The site on the target, an HTH cro/C1-type domain-containing protein, posed a mixed chemical problem. A binder had to satisfy the backbone hydrogen bonds of a strand edge, cover aromatic and aliphatic side chains, and accommodate loops rich in lysine and arginine.

Target sequence: MNIGSAIREIRQRKGITIAQICEGTGLSKGFMSQVENNKTSPSISTLETISIFLNVPLPYLLLEQKDRMKIIKKEERKYSVYGKDEQRIEHVAEQGGLRLSLVEISAGFPKENSPNAHEGEECHLVLRGKLEVQHGEDIAIVEEGDSFSWNACVPHIVRNIGEESALLLISSHAENRKRVY

Starting minibinder sequence: MIIVDVFVIEGKKREKVAEIKNLDEEEVEELKEFLRENAEDPDVKVWIEETGEPGRVRIVVEASAEEVVRILFRF

Predicted structure:
């Protein structure tokens, strides 16, 4: 993301012409044009002057597009269905290494004891159901409203031991995670 | 947006093991590579097939259903 593009976008959104910002900052039109088109690298002092004129915090000018607010509508969420619809993962949101997911597990699933391990840290909130959770040698039963957390590099498995589908809200973090859809 | 059906081939058996929705073209390629990179066999064959249905493709993996589901169903 180019800082000149951010400056231009903010200036135009606020209805400020090139002439107005040049008059207000003391910068030449040629220089301002070069800044907005990423033809020059302005000093921190110059950027501060521009930010003051635009009435935005200097850090806001430095934000890359990927670091600004993102909205994911419910119908746009990526989600996966496994087997004969016994297990689902819905990807609710992500930001950098953070991911928020909803996992739904049908009663009695998974059938096999196949623990998984991967990088990252996870916090879980049980939204519905009754689950047996195992992490290494630790085994516990959790129910609606309970939370649990772990380092995912230790083999772990979550099993729905109830009579209804279980629903988990999961916050996870990994620095170099590839997307899994 | 693209729907991906994930199939496995083990011997002569071909079986659908997952369906992943709301991907774009880049994400379909990323999913294919992810399956290849995480398979136990470094020479595993993974490829994309057209389904004839617009917006739906198939990724096929020459591995067991258990292996592929384990790779994909992580949390």
């Amino acid at each position: 993301m180019n800082i000149g593009s951010a400056i231009r976008e903010i200036r135009q959104r606020k209805g400020i012409t090139i002439a107005q910002i040049c008059e207000g900052t003391g910068l030449s039109k040629g220089f301002m044009s070069q800044v907005e088109n990423n033809k020059t690298s302005p000093s921190i002092s110059t950027l501060e002057t521009i930010s003051i004129f635009l009435n935005v915090p200097l850090p806001y000018l430095l934000l890359e597009q990927k670091d600004r607010m993102k909205i994911i509508k419910k119908e746009e969420r990526k989600y996966s269905v496994y087997g004969k619809d016994e297990q689902r993962i819905e990807h609710v949101a992500e930001q950098g290494g953070l991911r928020l997911s909803l996992v739904e597990i049908s009663a009695g699933f998974p059938k096999e004891n196949s623990p998984n391990a991967h990088e990252g840290e996870e916090c879980h909130l049980v939204l519905r159901g009754k689950l047996e959770v195992q992490h290494g040698e630790d085994i516990a039963i959790v129910e609606e409203g309970d939370s649990f957390s772990w380092n995912a590099c230790v083999p772990h498995i979550v099993r729905n031991i109830g009579e209804e589908s279980a629903l988990l809200l999961i916050s996870s973090h990994a620095e170099n995670r590839k997307r899994v859809y | 947006m693209i729907i991906v059906d994930v199939f496995v081939i083990e011997g002569k058996k071909r079986e659908k093991v997952a369906e992943i929705k709301n991907l774009d073209e880049e994400e379909v390629e990323e999913l294919k590579e992810f399956l290849r990179e995480n398979a136990e066999d470094p020479d595993v064959k993974v490829w994309i097939e057209e389904t004839g249905e617009p917006g739906r493709v198939r990724i096929v993996v020459e591995a067991s259903a258990e292996e592929v589901v384990r790779i994909l169903f992580r949390f």

In the 75-residue starting design, the second strand paired with target Y79, V81 and G83, the first helix offered acidic side chains to the basic loops, and the second helix and tail lay against target Y82, I89 and V103. Each mutant was made from the best design so far, the incumbent, and its mutations were carried forward only if it improved on that design. All structures and outcomes were computed, so statements about binding describe predicted interface quality, untested by experiment.

## Mutant 1: K21Y

Binder K21, in the second strand, paired its backbone with target Y79 and rested against that residue. K21Y gave a better predicted binder and became the incumbent. The tyrosine kept both interactions and also reached target V81 as the pose shifted. Its ring probably covered this strand surface better than a flexible, charged chain.

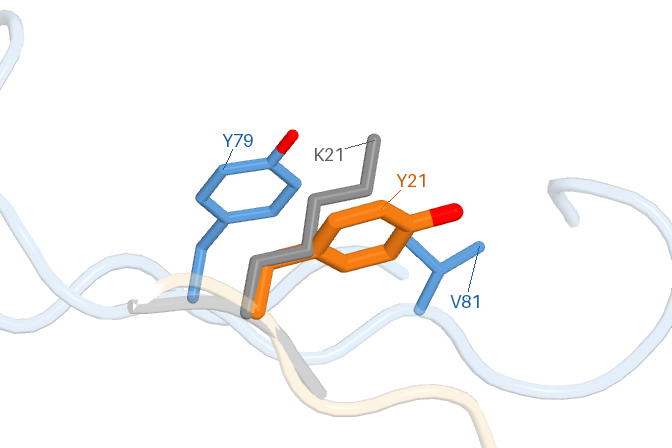
K21Y is shown with the old side chain in gray, the new one in orange, and target Y79 and V81 in blue. Only one of the repeated predictions is pictured each time, with dashes for its possible hydrogen bonds; the discussion ignores those that don't recur across predictions.

## Mutant 2: F75Y

The binder's terminal F75 now hydrogen-bonded through its backbone to target R99. With F75Y, predicted binding was essentially unchanged. The same bond persisted, and the added hydroxyl apparently found no partner.

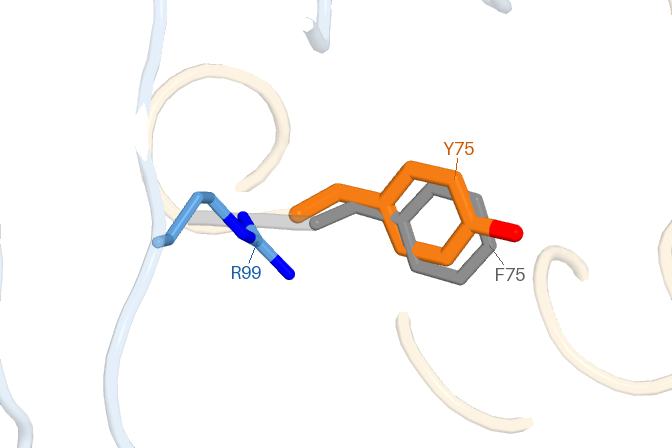
F75Y is shown beside target R99.

## Mutant 3: L23I + R70M

Binder L23, in the second strand, touched target K78, while R70, in the second helix, touched target N116. The double mutant was about as likely to bind, by the model. Both replacements kept these contacts, suggesting that neither depended on the exact side chain.

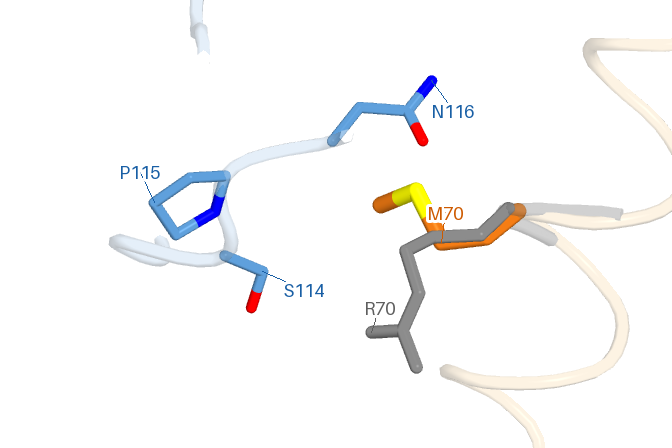
R70M is shown with target S114, P115 and N116.

## Mutant 4: Y21K + N22V

Binder Y21 covered target Y79 and V81, and neighbouring N22 touched target K78 and hydrogen-bonded to the backbone of R77. Together the mutations were predicted to weaken binding. In a shifted pose, lysine bonded to the backbone of target E75 but missed V81, while valine only grazed K78 and R179. Losing the ring, the amide's hydrogen bond or both could have been responsible.

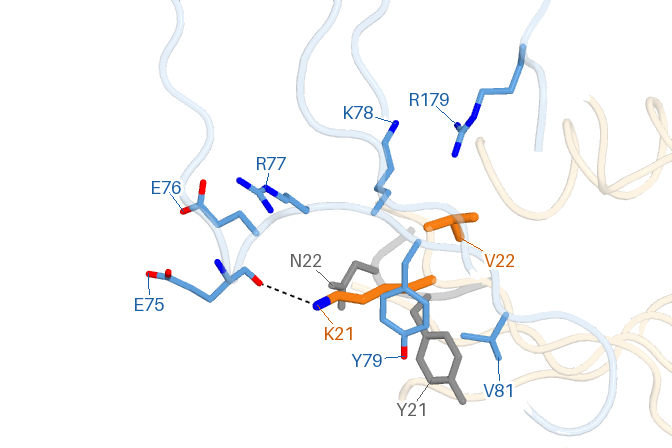
Y21K + N22V is shown with target E75 through Y79, V81 and R179.

## Mutant 5: E19M + Y21V

Binder E19 paired its backbone with target V81, beside the Y21 ring on target Y79 and V81. This mutant was a poorer predicted binder. Strand pairing survived and methionine touched V81, but valine reached only Y79, and binder R74 lost its bond to target R99. The two aliphatic side chains seemingly could not replace one ring.

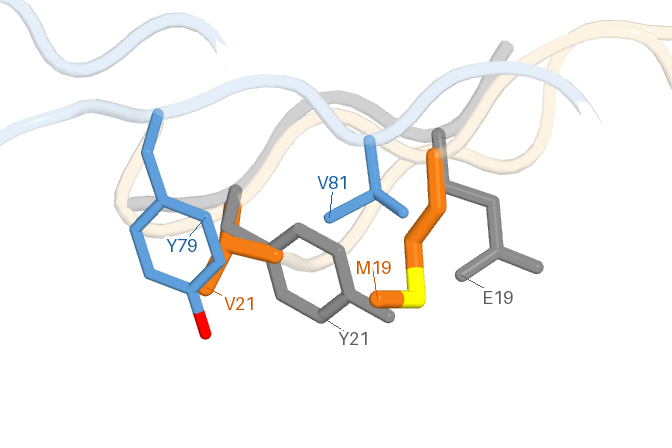
E19M + Y21V is shown against target Y79 and V81.

## Mutant 6: E19A + F75I

Binder E19 and F75 made backbone hydrogen bonds to target V81 and R99, respectively. Replacing both left predicted binding about level. Alanine preserved the pairing, while isoleucine met target I89, V103 and V180 and bonded through its backbone to H156. Losses elsewhere, including binder V69 against target Y82, may have offset these gains.

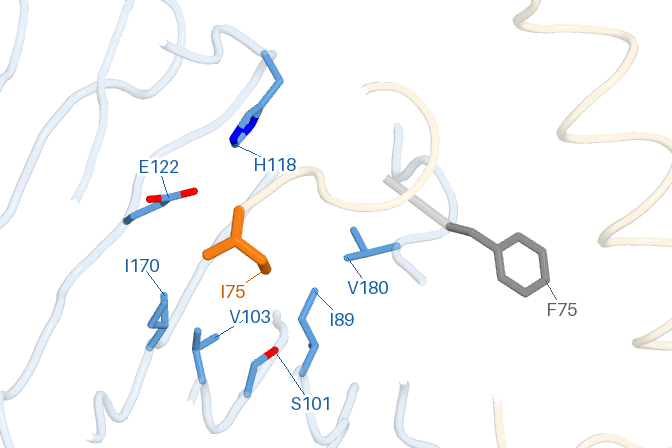
F75I is shown near target I89, V103 and V180, with the old binder laid onto the new pose.

## Mutant 7: V69T

In the binder's second helix, V69 leaned on target Y82. V69T made no appreciable difference to modelled binding. Threonine, similar in size and branching, held the same contact, so a hydroxyl appeared tolerable there.

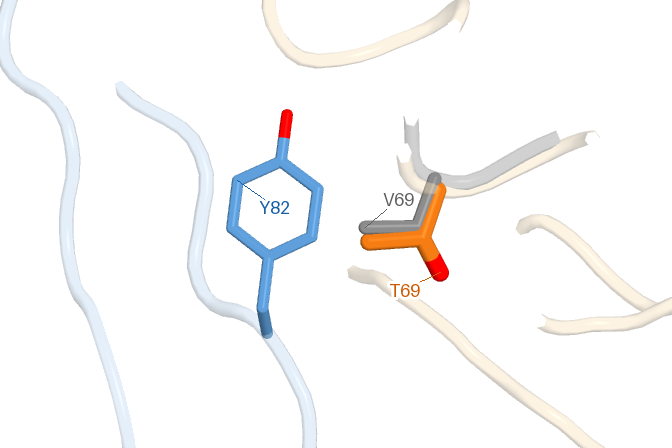
V69T is shown beside target Y82.

## Mutant 8: E19M

Binder E19, the backbone partner of target V81, was next changed alone. The mutant was a comparable predicted binder. Methionine retained the pairing, as expected of a main-chain interaction. This pointed to Y21V as the likelier cause of the decline in mutant 5.

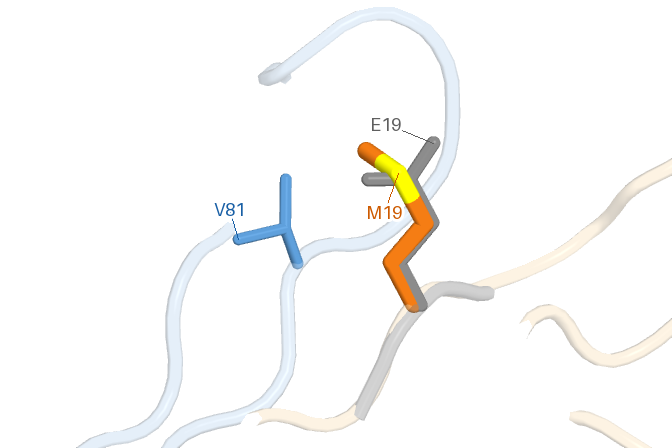
E19M is shown opposite target V81.

## Mutant 9: Y21D + F73W

Binder Y21 lay over target Y79 and V81, and F73, in the second helix, contacted target Y82, Q87 and I89. By the model, this mutant was far less likely to bind. It could not be placed reliably, leaving no contacts to interpret. A short carboxylate might have suited the strand poorly, or tryptophan might have crowded its site.

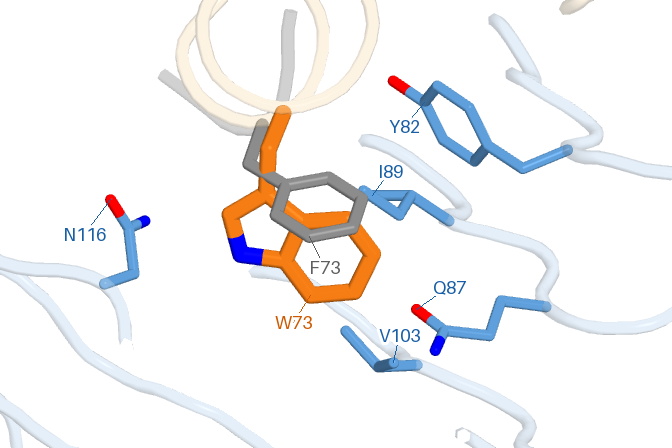
F73W is shown with target Y82, Q87, I89, V103 and N116.

## Mutant 10: Y21D + E27R

Here the binder's ring on target Y79 and V81 was replaced along with E27, a first-helix residue salt-bridged to target K78. The pair was predicted to weaken binding greatly. Again no dependable pose emerged. The shared Y21D was a natural suspect, although arginine facing K78 could also have introduced repulsion.

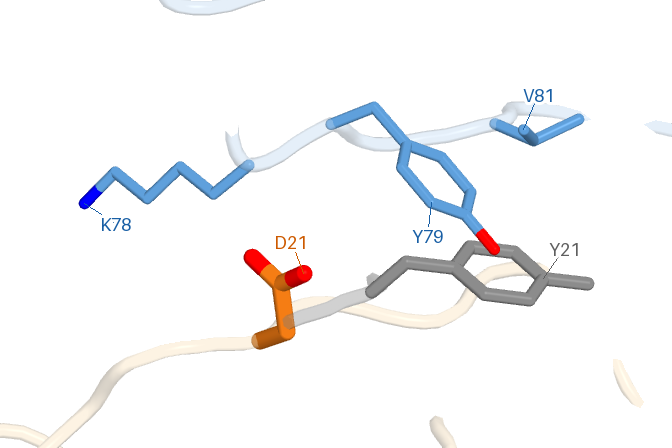
Y21D is shown with target K78, Y79 and V81.

## Mutant 11: N22S + F73P

Binder N22 bonded to the backbone of target R77 and touched K78, while binder F73 sat against target Y82, Q87 and I89. A much poorer predicted binder resulted. The pose moved, serine kept only the K78 contact, and proline merely brushed target Y82 and Y181. Lacking a backbone NH, proline may have disturbed the helix, though its effect was not isolated.

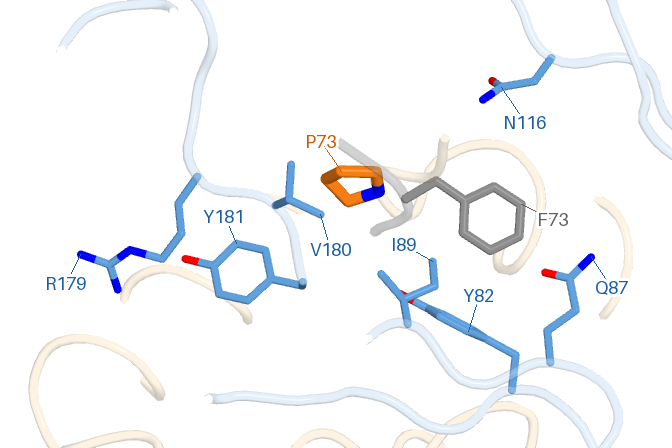
F73P is shown among target residues including Y82, Q87, I89 and Y181.

## Mutant 12: R70M

Binder R70, which rested against target N116, was now mutated alone. Predicted binding stayed about the same. Methionine maintained the contact, as in mutant 3, implying that the positive charge was dispensable in this pose.

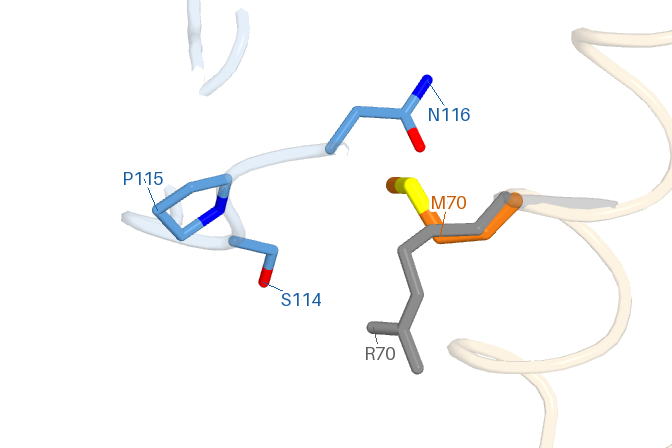
R70M is shown beside target S114, P115 and N116.

## Mutant 13: E27D + F75I

Binder E27 formed a salt bridge with target K78, and the backbone of binder F75 bonded to target R99. This combination was predicted to strengthen binding, and both mutations were retained. In a shifted pose, aspartate bridged to target K78 and R179, and binder D24 and E26 also paired with R179. Isoleucine settled against target V103, V158 and I170, with a backbone bond to H124. Charge pairing and nonpolar packing may have cooperated, since F75I had brought no gain alongside E19A.

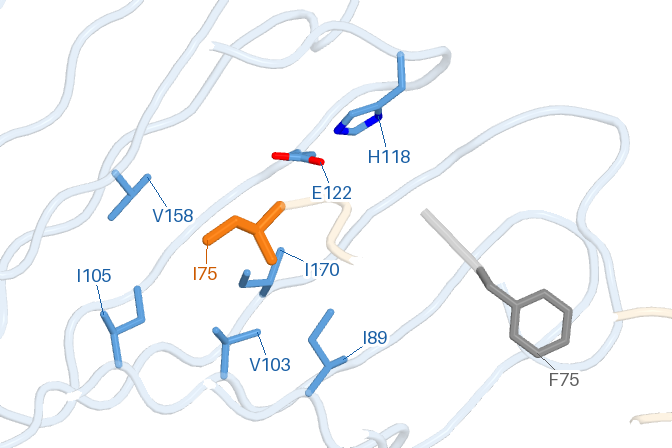
F75I is shown near target V103, V158 and I170, with the old binder superimposed on the new pose.

## Mutant 14: F73Q

Binder F73 now touched target Y82, Q87, I89 and V103 and made a backbone bond to N116. F73Q was more likely to bind, by the model, and became the incumbent. Glutamine still contacted Y82 and I89, and binder I75 gained a backbone bond to target S172. The slimmer side chain may have let the tail resettle, but with some strand pairing and salt bridges lost, the contacts did not clearly explain the gain.

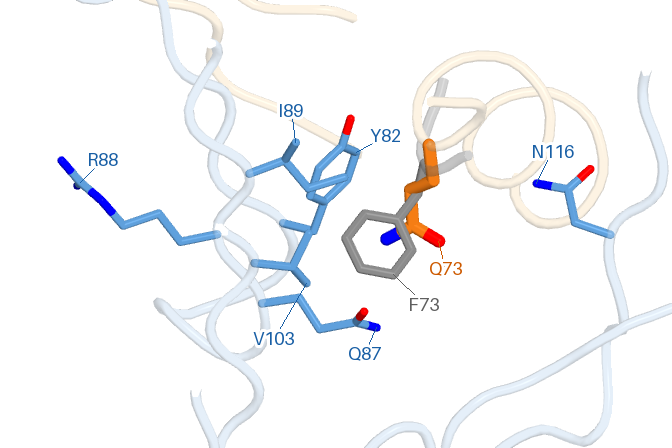
F73Q is shown with target residues including Y82, Q87, I89 and V103.

## Mutant 15: P54E + I75F

Binder P54 lay in a loop without lasting target contact, whereas I75 nestled against target I89, E122 and I170, its backbone bonded to S172 and R177. The model rated this mutant less likely to bind. Glutamate found no stable partner, and phenylalanine made only a backbone bond to target R99. Lost terminal packing was the likelier cause, though an effect of removing proline could not be excluded.

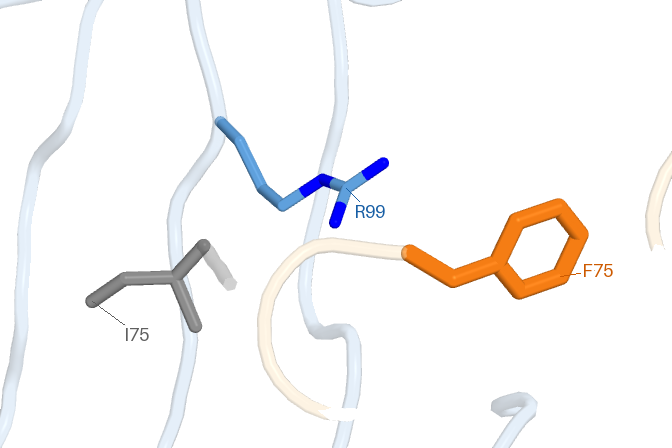
I75F is shown with target R99, the old binder overlaid on the new pose.

## Mutant 16: Y21W + L31T

Binder Y21 now paired with and rested on target Y79 alone, and L31, in the first helix, had no persistent target contact. The mutant was a better predicted binder, and both mutations were kept. Tryptophan preserved the Y79 interactions, while threonine hydrogen-bonded to target Y181. Binder V17 regained its pairing with target G83, and binder Q73 bonded to target Q87. The broader ring, the new hydroxyl or both could have helped.

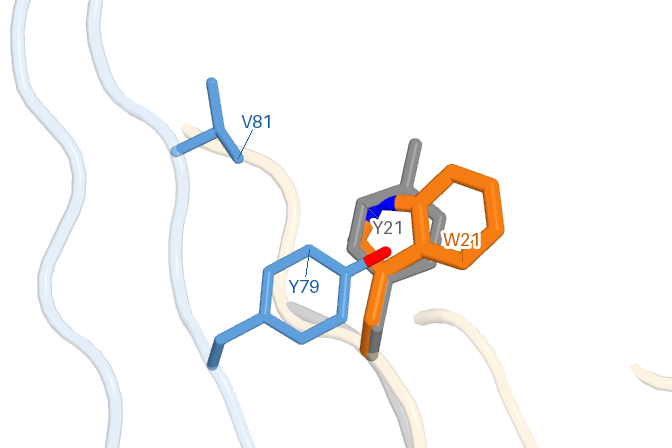
Y21W is shown against target Y79 and V81.

## Mutant 17: F34Q

In the binder's first helix, F34 lay against target R179. F34Q was predicted to weaken binding sharply. Glutamine instead touched target K178 and V180 and bonded to the K178 backbone, while the pose shifted and binder I20 and N22 lost contacts. The ring against arginine had probably helped hold the binder's orientation, and may also have supported its fold.

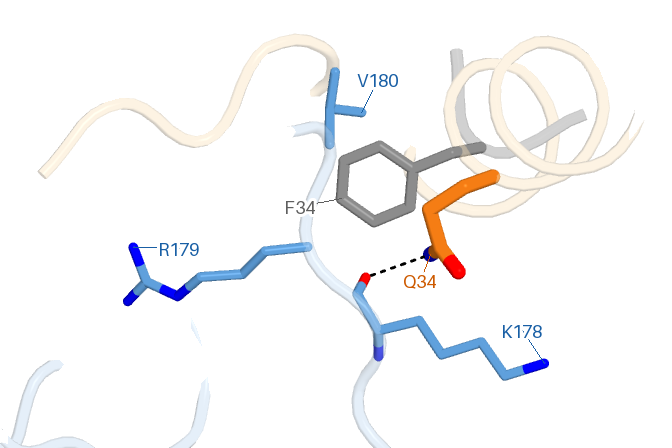
F34Q is shown with target K178, R179 and V180.

## Mutant 18: I20K

Binder I20, in the pairing strand, contacted target S80 and Y181. I20K was neither a clearly better nor a poorer predicted binder. Lysine hydrogen-bonded to target S80, Y82 and the Y181 backbone, and salt bridges to R179 formed elsewhere. Binder L23, however, lost contact with target K78 and Y181, so polar gains may have balanced lost packing.

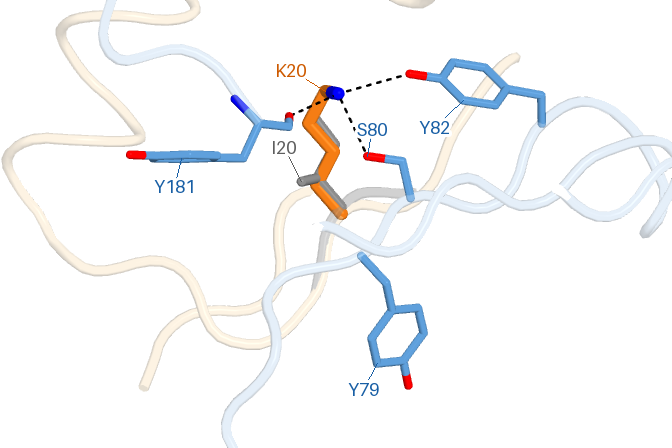
I20K is shown with target Y79, S80, Y82 and Y181.

## The final design and the preferences of the site

The best design was mutant 16, a far better predicted binder than the start, with a confidently modelled interface. It carried K21W + E27D + L31T + F73Q + F75I.

Final sequence: MIIVDVFVIEGKKREKVAEIWNLDEEDVEETKEFLRENAEDPDVKVWIEETGEPGRVRIVVEASAEEVVRILQRI

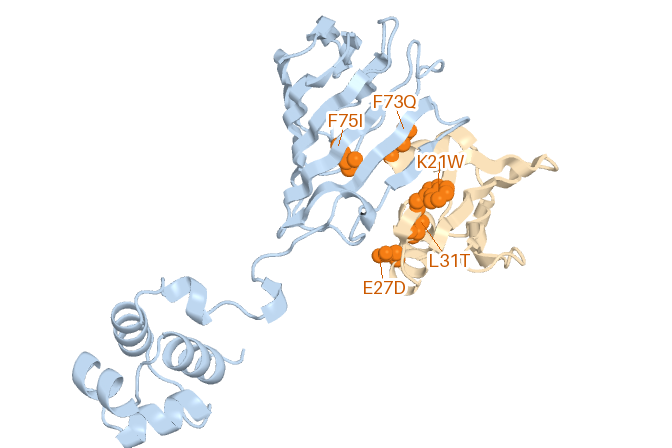
The final complex is shown with the target in pale blue, the binder in pale orange and the side chains that differ from the start as orange spheres.

The predictions favored a binder whose residues 17, 19 and 21 paired through their backbones with target G83, V81 and Y79, with an aromatic side chain at 21 over Y79. In the binder's first helix, they favored an acidic residue at 27 near target K78, phenylalanine at 34 against target R179, and threonine at 31 within reach of target Y181. Toward the terminus, glutamine suited binder position 73 beside target Y82, Q87 and I89, and isoleucine suited 75 against target I89 and I170. The support for binder W21, D27, T31 and I75 came only from paired mutations.

Binder positions 19, 20, 23, 69 and 70 tolerated the substitutions tried. The predictions argued against giving up the rings at 21 and 34, and aspartate at 21 appeared only in far poorer predicted binders. With less certainty, because other mutations accompanied them, they also disfavored replacing binder N22, reversing the charge at 27, placing proline or tryptophan at 73, and restoring phenylalanine at 75.